The starting design is an 84-residue minibinder against a PD(D/E)XK endonuclease domain-containing protein from Pseudomonadota. All structures and binding effects here are computed, and none has been measured.

Target: MPIRKTPLHENTLSHYQNHSFEYMLLAWLLNGGWEASKPGVDLGSKTDVQVSDGIKLYRIQVKCLDTPDDNIKVENKWKNAPTPIDYVVYFSKRAKWGYILPAFQGTKKSLKSEGHIRFEQNPEDFLRAFENV

Starting design: HHYSPAEQAEAERIVRAILRALLRIAREIYRDGSPKDREVRRILRAALRIYDALIRIAREYGLSDALLEDLKVDREDVVVFMNQ

Backbone model:
Amino acid sequence: MPIRKTPLHENTLSHYQNHSFEYMLLAWLLNGGWEASKPGVDLGSKTDVQVSDGIKLYRIQVKCLDTPDDNIKVENKWKNAPTPIDYVVYFSKRAKWGYILPAFQGTKKSLKSEGHIRFEQNPEDFLRAFENV
Amino acid sequence: HHYSPAEQAEAERIVRAILRALLRIAREIYRDGSPKDREVRRILRAALRIYDALIRIAREYGLSDALLEDLKVDREDVVVFMNQ
């Protein structure tokens, strides 16, 4: 049985959790029959997951929020990405919701702005939201 | 001058529907269009005029602060894109 002998550093846990959401998103897209992948190199790229409809490749950034409160504004962290970002997916680490939104051009936007779609953190509700964004 | 709650709710619904249509058009341009292209700029300048009209309507009808903020932020997205 694996045993944790050293206390987990909080920055390490946060890093692992952020990556775990990226892999969850990838798995959910694949489970929905989407052609999805993760880039093998993440040096300065803002693309965490790629998805294809057979014609275009869409670039998705994944962000995690350490709050249960969705009455917040989120910042544009992809403005200087080497390639355009198409969608951003937010996961709450403290509640069971997420949001998918088109990557906006300005500095910040309300999580609840028009055209943003809330989903519950499960594959079926994520796929519903992804197909309607 | 005042409007009934029903009139305000109807105006809010209509403005949000128009905002959603504008957002769909703008998103396709942001993905595929060049900010320097003449036709792209003509379309986005028209969108700015529509945003301005919707903001005036939202203020006149006393529509929600959330809607007014969405209109202003989405208008600024257009300006940011055109200035790239």
């Amino acid at each position: 049985m694996p045993i944790r002998k050293t206390p987990l550093h909080e920055n390490t846990l946060s890093h692992y959790q952020n990556h775990s959401f990226e892999y969850m998103l990838l798995a959910w897209l694949l489970n929905g029959g989407w052609e999805a992948s993760k880039p093998g190199v993440d040096l300065g790229s803002k693309t965490d997951v790629q998805v294809s409809d057979g014609i275009k490749l869409y670039r998705i950034q994944v962000k995690c929020l350490d709050t249960p409160d969705d009455n917040i504004k989120v910042e544009n962290k992809w403005k200087n990405a080497p390639t355009p970002i198409d969608y951003v997916v937010y996961f709450s680490k403290r509640a069971k919701w997420g949001y998918i939104l088109p990557a906006f051009q300005g500095t910040k936007k309300s999580l609840k702005s028009e055209g943003h779609i809330r989903f519950e953190q499960n594959p079926e509700d994520f796929l519903r939201a992804f197909e309607n964004v | 001058h005042h409007y009934s709650p029903a009139e305000q709710a109807e105006a809010e619904r209509i403005v949000r529907a128009i905002l959603r249509a504008l957002l769909r058009i703008a998103r396709e341009i942001y993905r595929d269009g060049s900010p320097k292209d003449r036709e792209v700029r003509r379309i986005l300048r028209a969108a700015l005029r529509i945003y301005d009209a919707l903001i005036r309507i939202a203020r006149e009808y006393g529509l929600s602060d959330a809607l007014l903020e969405d209109l202003k932020v989405d208008r600024e997205d257009v300006v940011v894109f055109m200035n790239q």

The binder meets the target with helices 1 and 3. On helix 1, Arg16 and Arg20 form salt bridges with the target's loop residue Glu114, while Leu19 and Leu23 rest against it. Farther along, Arg31 reaches target Leu57, Tyr58 and Asp86. On helix 3, Glu69 pairs with target Lys73, Asp70 hydrogen-bonds to target Ser113, and Asp74 and Asp77 pair with target Lys109. The end of this helix lies against target Gln105.

Each trial edits the reference, the best design so far, and is compared with it. Edits carry forward only when their variant becomes the reference.

Trial 1. What do L19M and L23I do in helix 1?

Prediction: The variant ranks worse. Both leucines lie against target Glu114, and with their replacements the binder cannot be placed reliably. The new side chains are still hydrophobic, which suggests that shape matters at one or both positions.

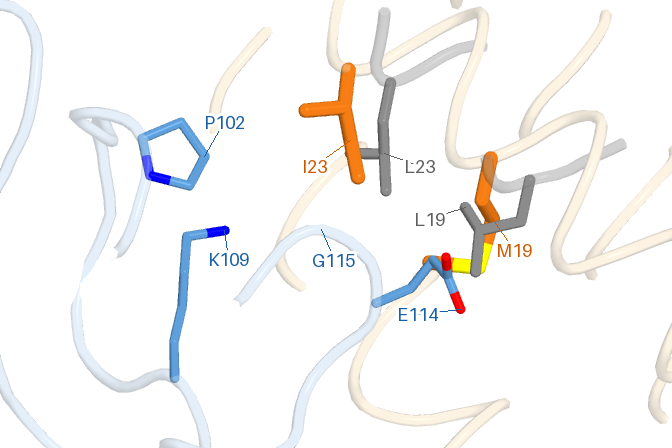
L19M and L23I near target Pro102, Lys109 and Glu114, with old side chains in gray, new ones in orange and target residues in blue. These views use one predicted model apiece and draw its polar contacts as dashes; the text counts only contacts that most of the models share.

Trial 2. How do polar edits at the same positions, L19E and L23N, fare?

Prediction: The predicted effect is negative, and the binding arrangement is uncertain. The edits remove nonpolar surface beside target Glu114, and the binder's new Glu19 could also repel that residue.

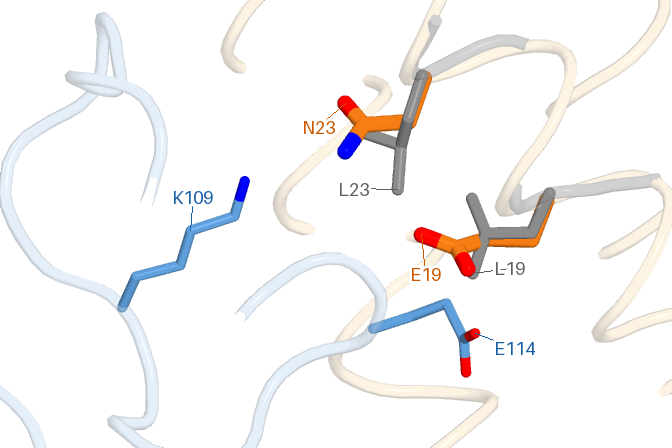
L19E and L23N, overlaid on the reference pose, near target Lys109 and Glu114.

Trial 3. What follows from pairing L19N with D74E in helix 3?

Prediction: This pair ranks worse, with no dependable model of the complex. Asn19 replaces a leucine that touches target Glu114, while Glu74 lengthens an acid paired with target Lys109. Either change could be responsible.

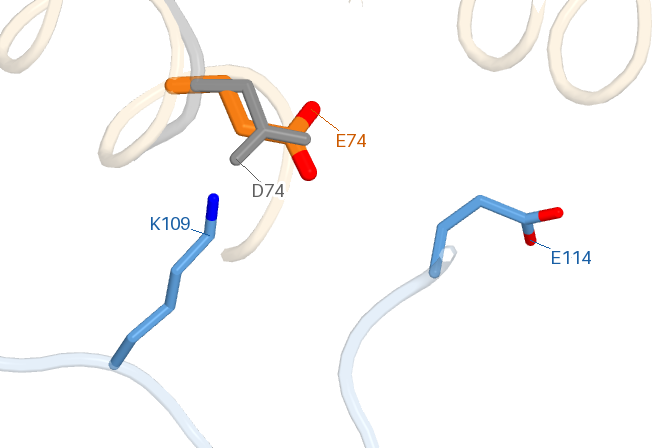
D74E with target Lys109 and Glu114.

Trial 4. What if D74E comes with D77N instead?

Prediction: The effect is predicted to be negative. In the reference, Asp77 pairs with target Lys109 and hydrogen-bonds to the backbone of target Gln105 and Gly106. The variant's contacts are uncertain, but neutralizing one partner of Lys109 while lengthening another may disturb the fit to this loop.

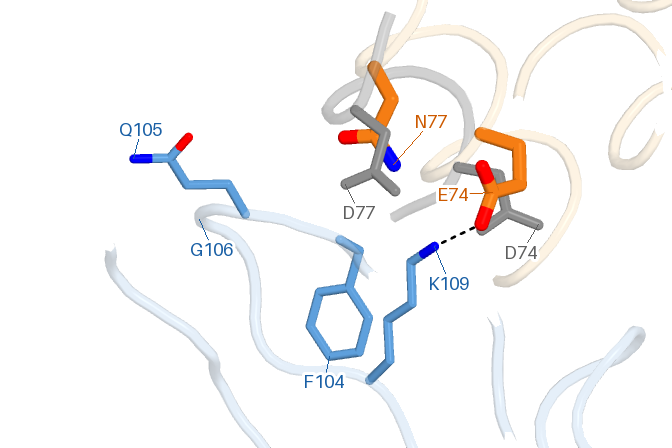
D74E and D77N with target Gln105, Gly106 and Lys109.

Trial 5. How does the design respond to Y30Q in helix 1 and Q84E at its C-terminus?

Prediction: Its rank is essentially unchanged. Both positions lose steady contact with target Gln105, as does Val80, and Asp77 loses its salt bridge to target Lys109. Binder Arg24 gains a hydrogen bond to the backbone of target Asn132, which may partly offset these losses.

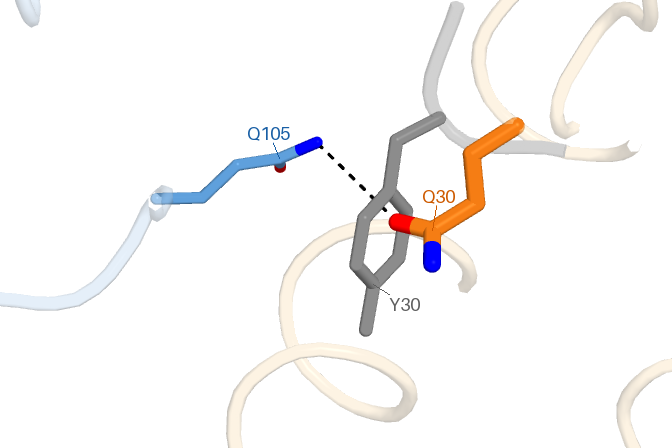
Y30Q beside target Gln105.

Trial 6. What is the effect of R27N in helix 1 with E69R in helix 3?

Prediction: The design ranks worse, and its placement is unclear. Arg27 lies against target Pro102, which a shorter asparagine may not reach. Glu69 pairs with target Lys73, so arginine there could turn attraction into repulsion.

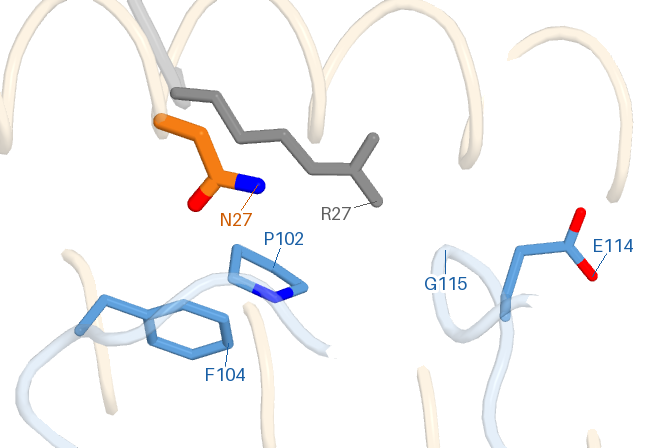
R27N with target Pro102, Phe104 and Glu114.

Trial 7. What comes of the adjacent helix 3 edits V73D and D74N?

Prediction: The variant ranks far better and becomes the reference. Where Val73 simply touches target Lys109, the binder's Asp73 forms salt bridges with target Lys73 and Lys108, both on strands. Asn74 trades the salt bridge with Lys109 for a hydrogen bond, and binder Glu76 gains a hydrogen bond to target Thr107. Moving the negative charge one position seems to suit this lysine cluster, though neither edit is tested alone.

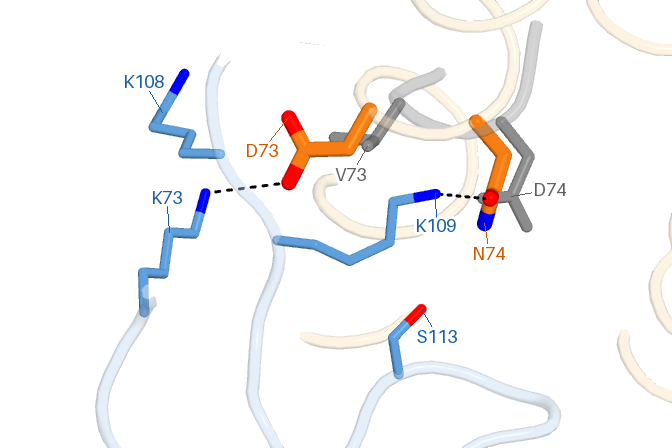
V73D and D74N with target Lys73, Lys108, Lys109 and Ser113.

Trial 8. How do R16N in helix 1 and E76H in helix 3 affect this reference?

Prediction: The predicted effect is strongly negative, and no reliable arrangement emerges. Asn16 lacks the charge that pairs Arg16 with target Glu114. Glu76 fits against target Gly106 and hydrogen-bonds to Thr107, a role that a histidine ring may fill poorly.

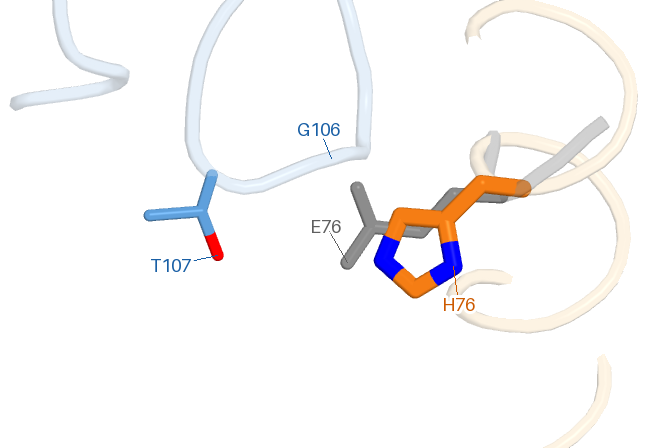
E76H beside target Gly106 and Thr107.

Trial 9. What happens with Y30F in helix 1 and V78P in helix 3?

Prediction: The design ranks better, and both edits carry forward. Phe30 keeps the tyrosine's contact with target Gln105, so the hydroxyl appears dispensable. Position 78 has no steady target contact before or after. Elsewhere, Asn74 gains a hydrogen bond to target Ser113 and Glu76 adds packing and backbone hydrogen bonding with target Thr107, while Asp32 loses its salt bridge to target Lys56. Proline usually disrupts helices, but here it may adjust how helix 3 meets the target.

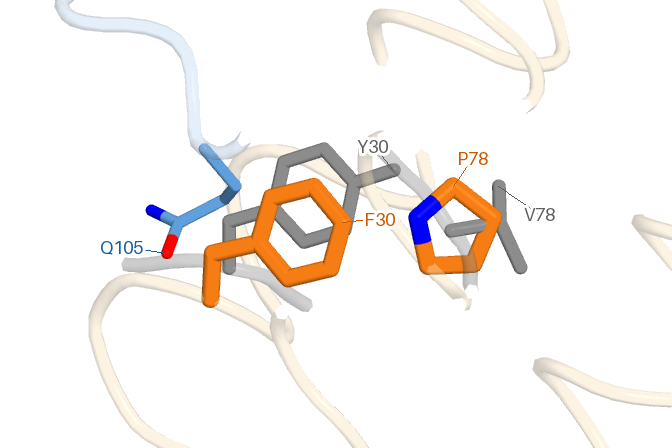
Y30F and V78P, shown with target Gln105.

Trial 10. Where do L23M and D73F leave the design?

Prediction: It ranks far worse. Met23 keeps the leucine's contact with target Glu114. Phe73 lies against target Lys73 and Lys108 but cannot form the aspartate's salt bridges, and Asn74 loses its hydrogen bond to target Ser113. Lost charge pairing is the likeliest cause, although the methionine may contribute.

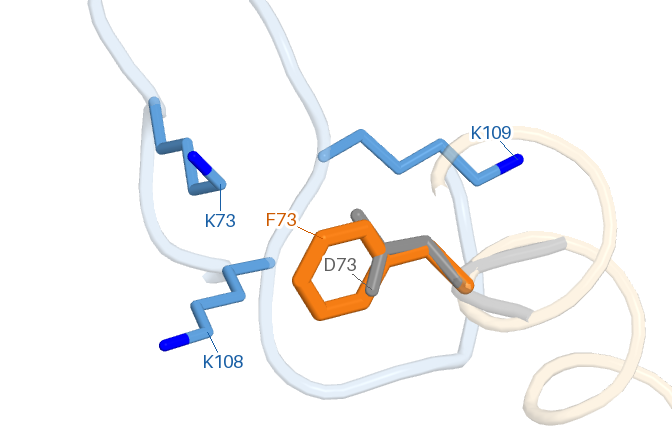
D73F with target Lys73, Lys108 and Lys109.

Trial 11. What do the hydrophobic edits D70V and Q84L bring?

Prediction: A large negative effect is predicted, and the binder's position is unresolved. Asp70 hydrogen-bonds to target Ser113 and the backbone of Glu114, which a valine side chain cannot do. Gln84 only grazes target Gln105 in this reference, making position 70 the stronger suspect.

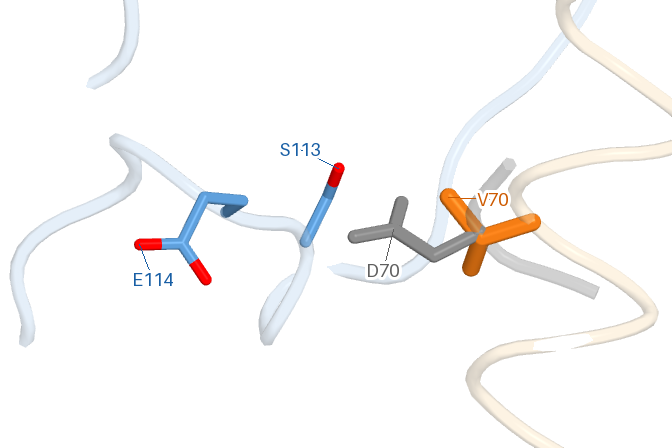
D70V, overlaid on the reference pose, beside target Ser113 and Glu114.

Trial 12. How does L23I perform together with N74L?

Prediction: The pair ranks far worse and yields no trustworthy placement. Leucine cannot reproduce the hydrogen bonds from Asn74 to target Lys109 and Ser113. Ile23 changes the side chain's branching beside target Glu114, as in trial 1, so both edits may carry a cost.

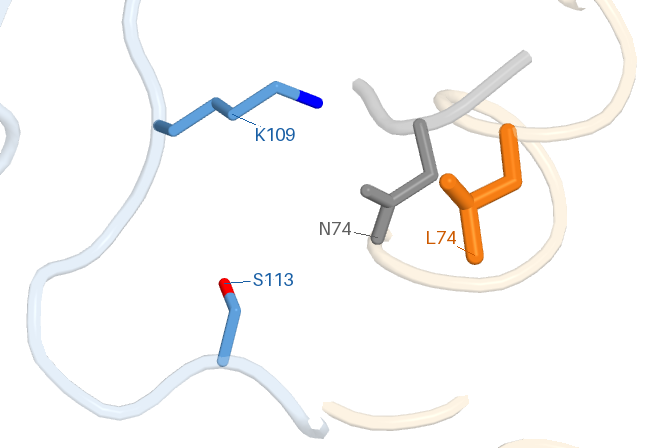
N74L with target Lys109 and Ser113.

Trial 13. What results from A21P and E28P, both in helix 1?

Prediction: The predicted effect is positive, and this variant becomes the reference. Neither position touches the target steadily, before or after. Binder Arg27 gains a hydrogen bond to the backbone of target Val133, perhaps because the prolines reshape the helix. The contacts explain little beyond that.

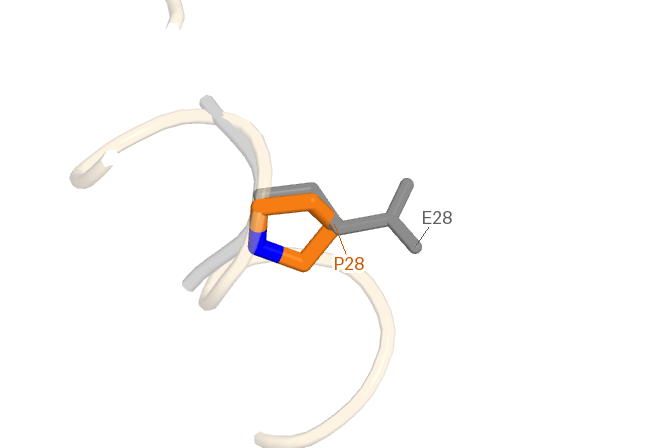
E28P, with no target residue near enough to be drawn.

Trial 14. What about D70R and V80L in helix 3?

Prediction: The variant ranks far worse, with its contacts undetermined. Arginine puts a long, positive side chain where Asp70 hydrogen-bonds to target Ser113 and Glu114, and Leu80 adds bulk where valine meets target Gln105. Together with trial 11, this suggests that position 70 favors a short hydrogen-bond acceptor.

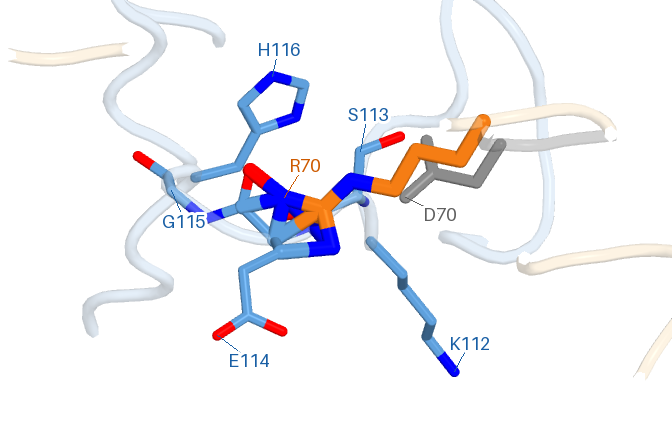
D70R with target Lys112, Ser113, Glu114 and His116.

Trial 15. How do R27D and V80A compare with the reference?

Prediction: They rank worse. Asp27 still touches target Pro102 but lacks the arginine's hydrogen bond to Val133, while Ala80 still touches target Gln105. Binder Arg31 loses contact with target Leu57 and Tyr58, and Glu76 with target Gly106. A hydrogen bond gained between Gln84 and target Gln105 apparently does not compensate.

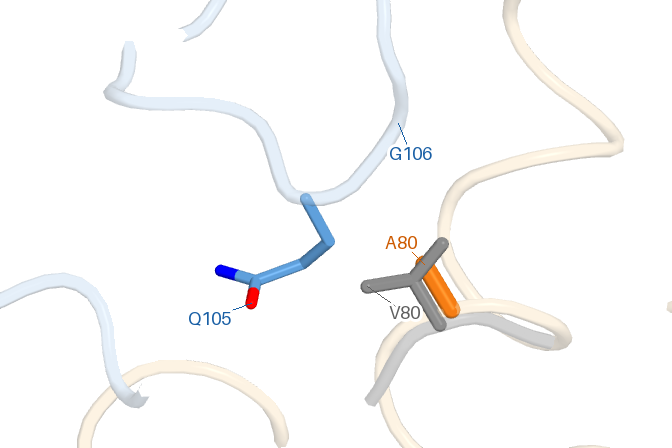
V80A beside target Gln105 and Gly106.

Trial 16. What is the outcome of R31H in helix 1 and E69M in helix 3?

Prediction: The predicted effect is negative. His31 hydrogen-bonds to target Asp86 in place of the arginine's salt bridge and gives up the contacts with target Leu57 and Tyr58. Met69 only brushes target Lys73, the glutamate's charged partner. These losses seem to outweigh any relief from removing a positive charge near target Lys56.

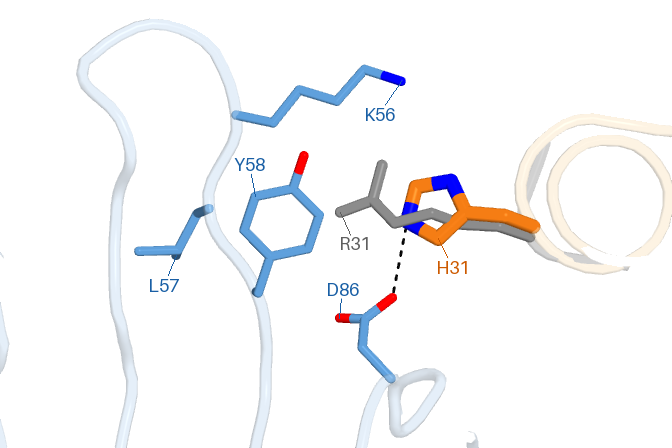
R31H with target Lys56, Leu57, Tyr58 and Asp86.

The best design overall comes from trial 13 and carries A21P, E28P, Y30F, V73D, D74N and V78P. It ranks far better than the start, and its interface is predicted with confidence.

Final design: HHYSPAEQAEAERIVRAILRPLLRIARPIFRDGSPKDREVRRILRAALRIYDALIRIAREYGLSDALLEDLKDNREDPVVFMNQ

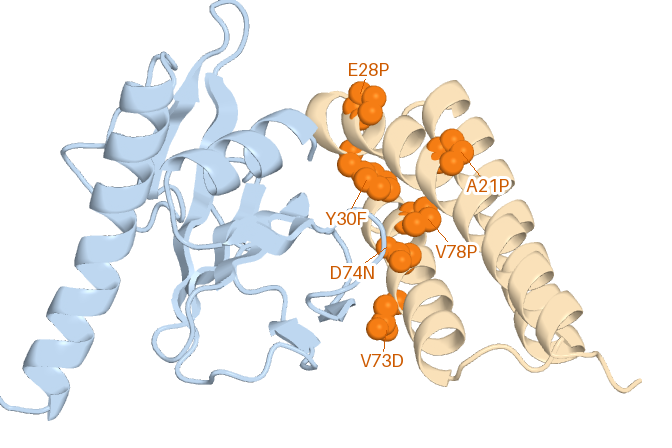
The whole final complex, with the target in pale blue, the binder in pale orange and side chains that differ from the start as orange spheres.

The predictions favor a binder whose helix 3 offers acidic and polar side chains to the target's lysines and nearby loops. Glu69 and Asp73 meet target Lys73, with Asp73 also reaching Lys108, while Asn74 and Asp77 engage target Lys109. Asp70 and Glu76 hydrogen-bond to target Ser113 and Thr107, respectively. On helix 1, the favored pattern is Arg16, Arg20, Leu19 and Leu23 around target Glu114, with the long side chains of Arg27 and Arg31 reaching target Val133 and Asp86. The binder's Phe30, Val80 and Phe81 provide nonpolar surface against target Gln105.

Because the edits come in pairs, these individual preferences remain inferences. The predictions argue against hydrophobic replacements at binder positions 69, 70, 73 and 74, charge reversals at 27, 69 and 70, and exchanging the leucines at 19 and 23. They tolerate proline at 21, 28 and 78, all without steady target contact, but give no support for placing it at the interface itself.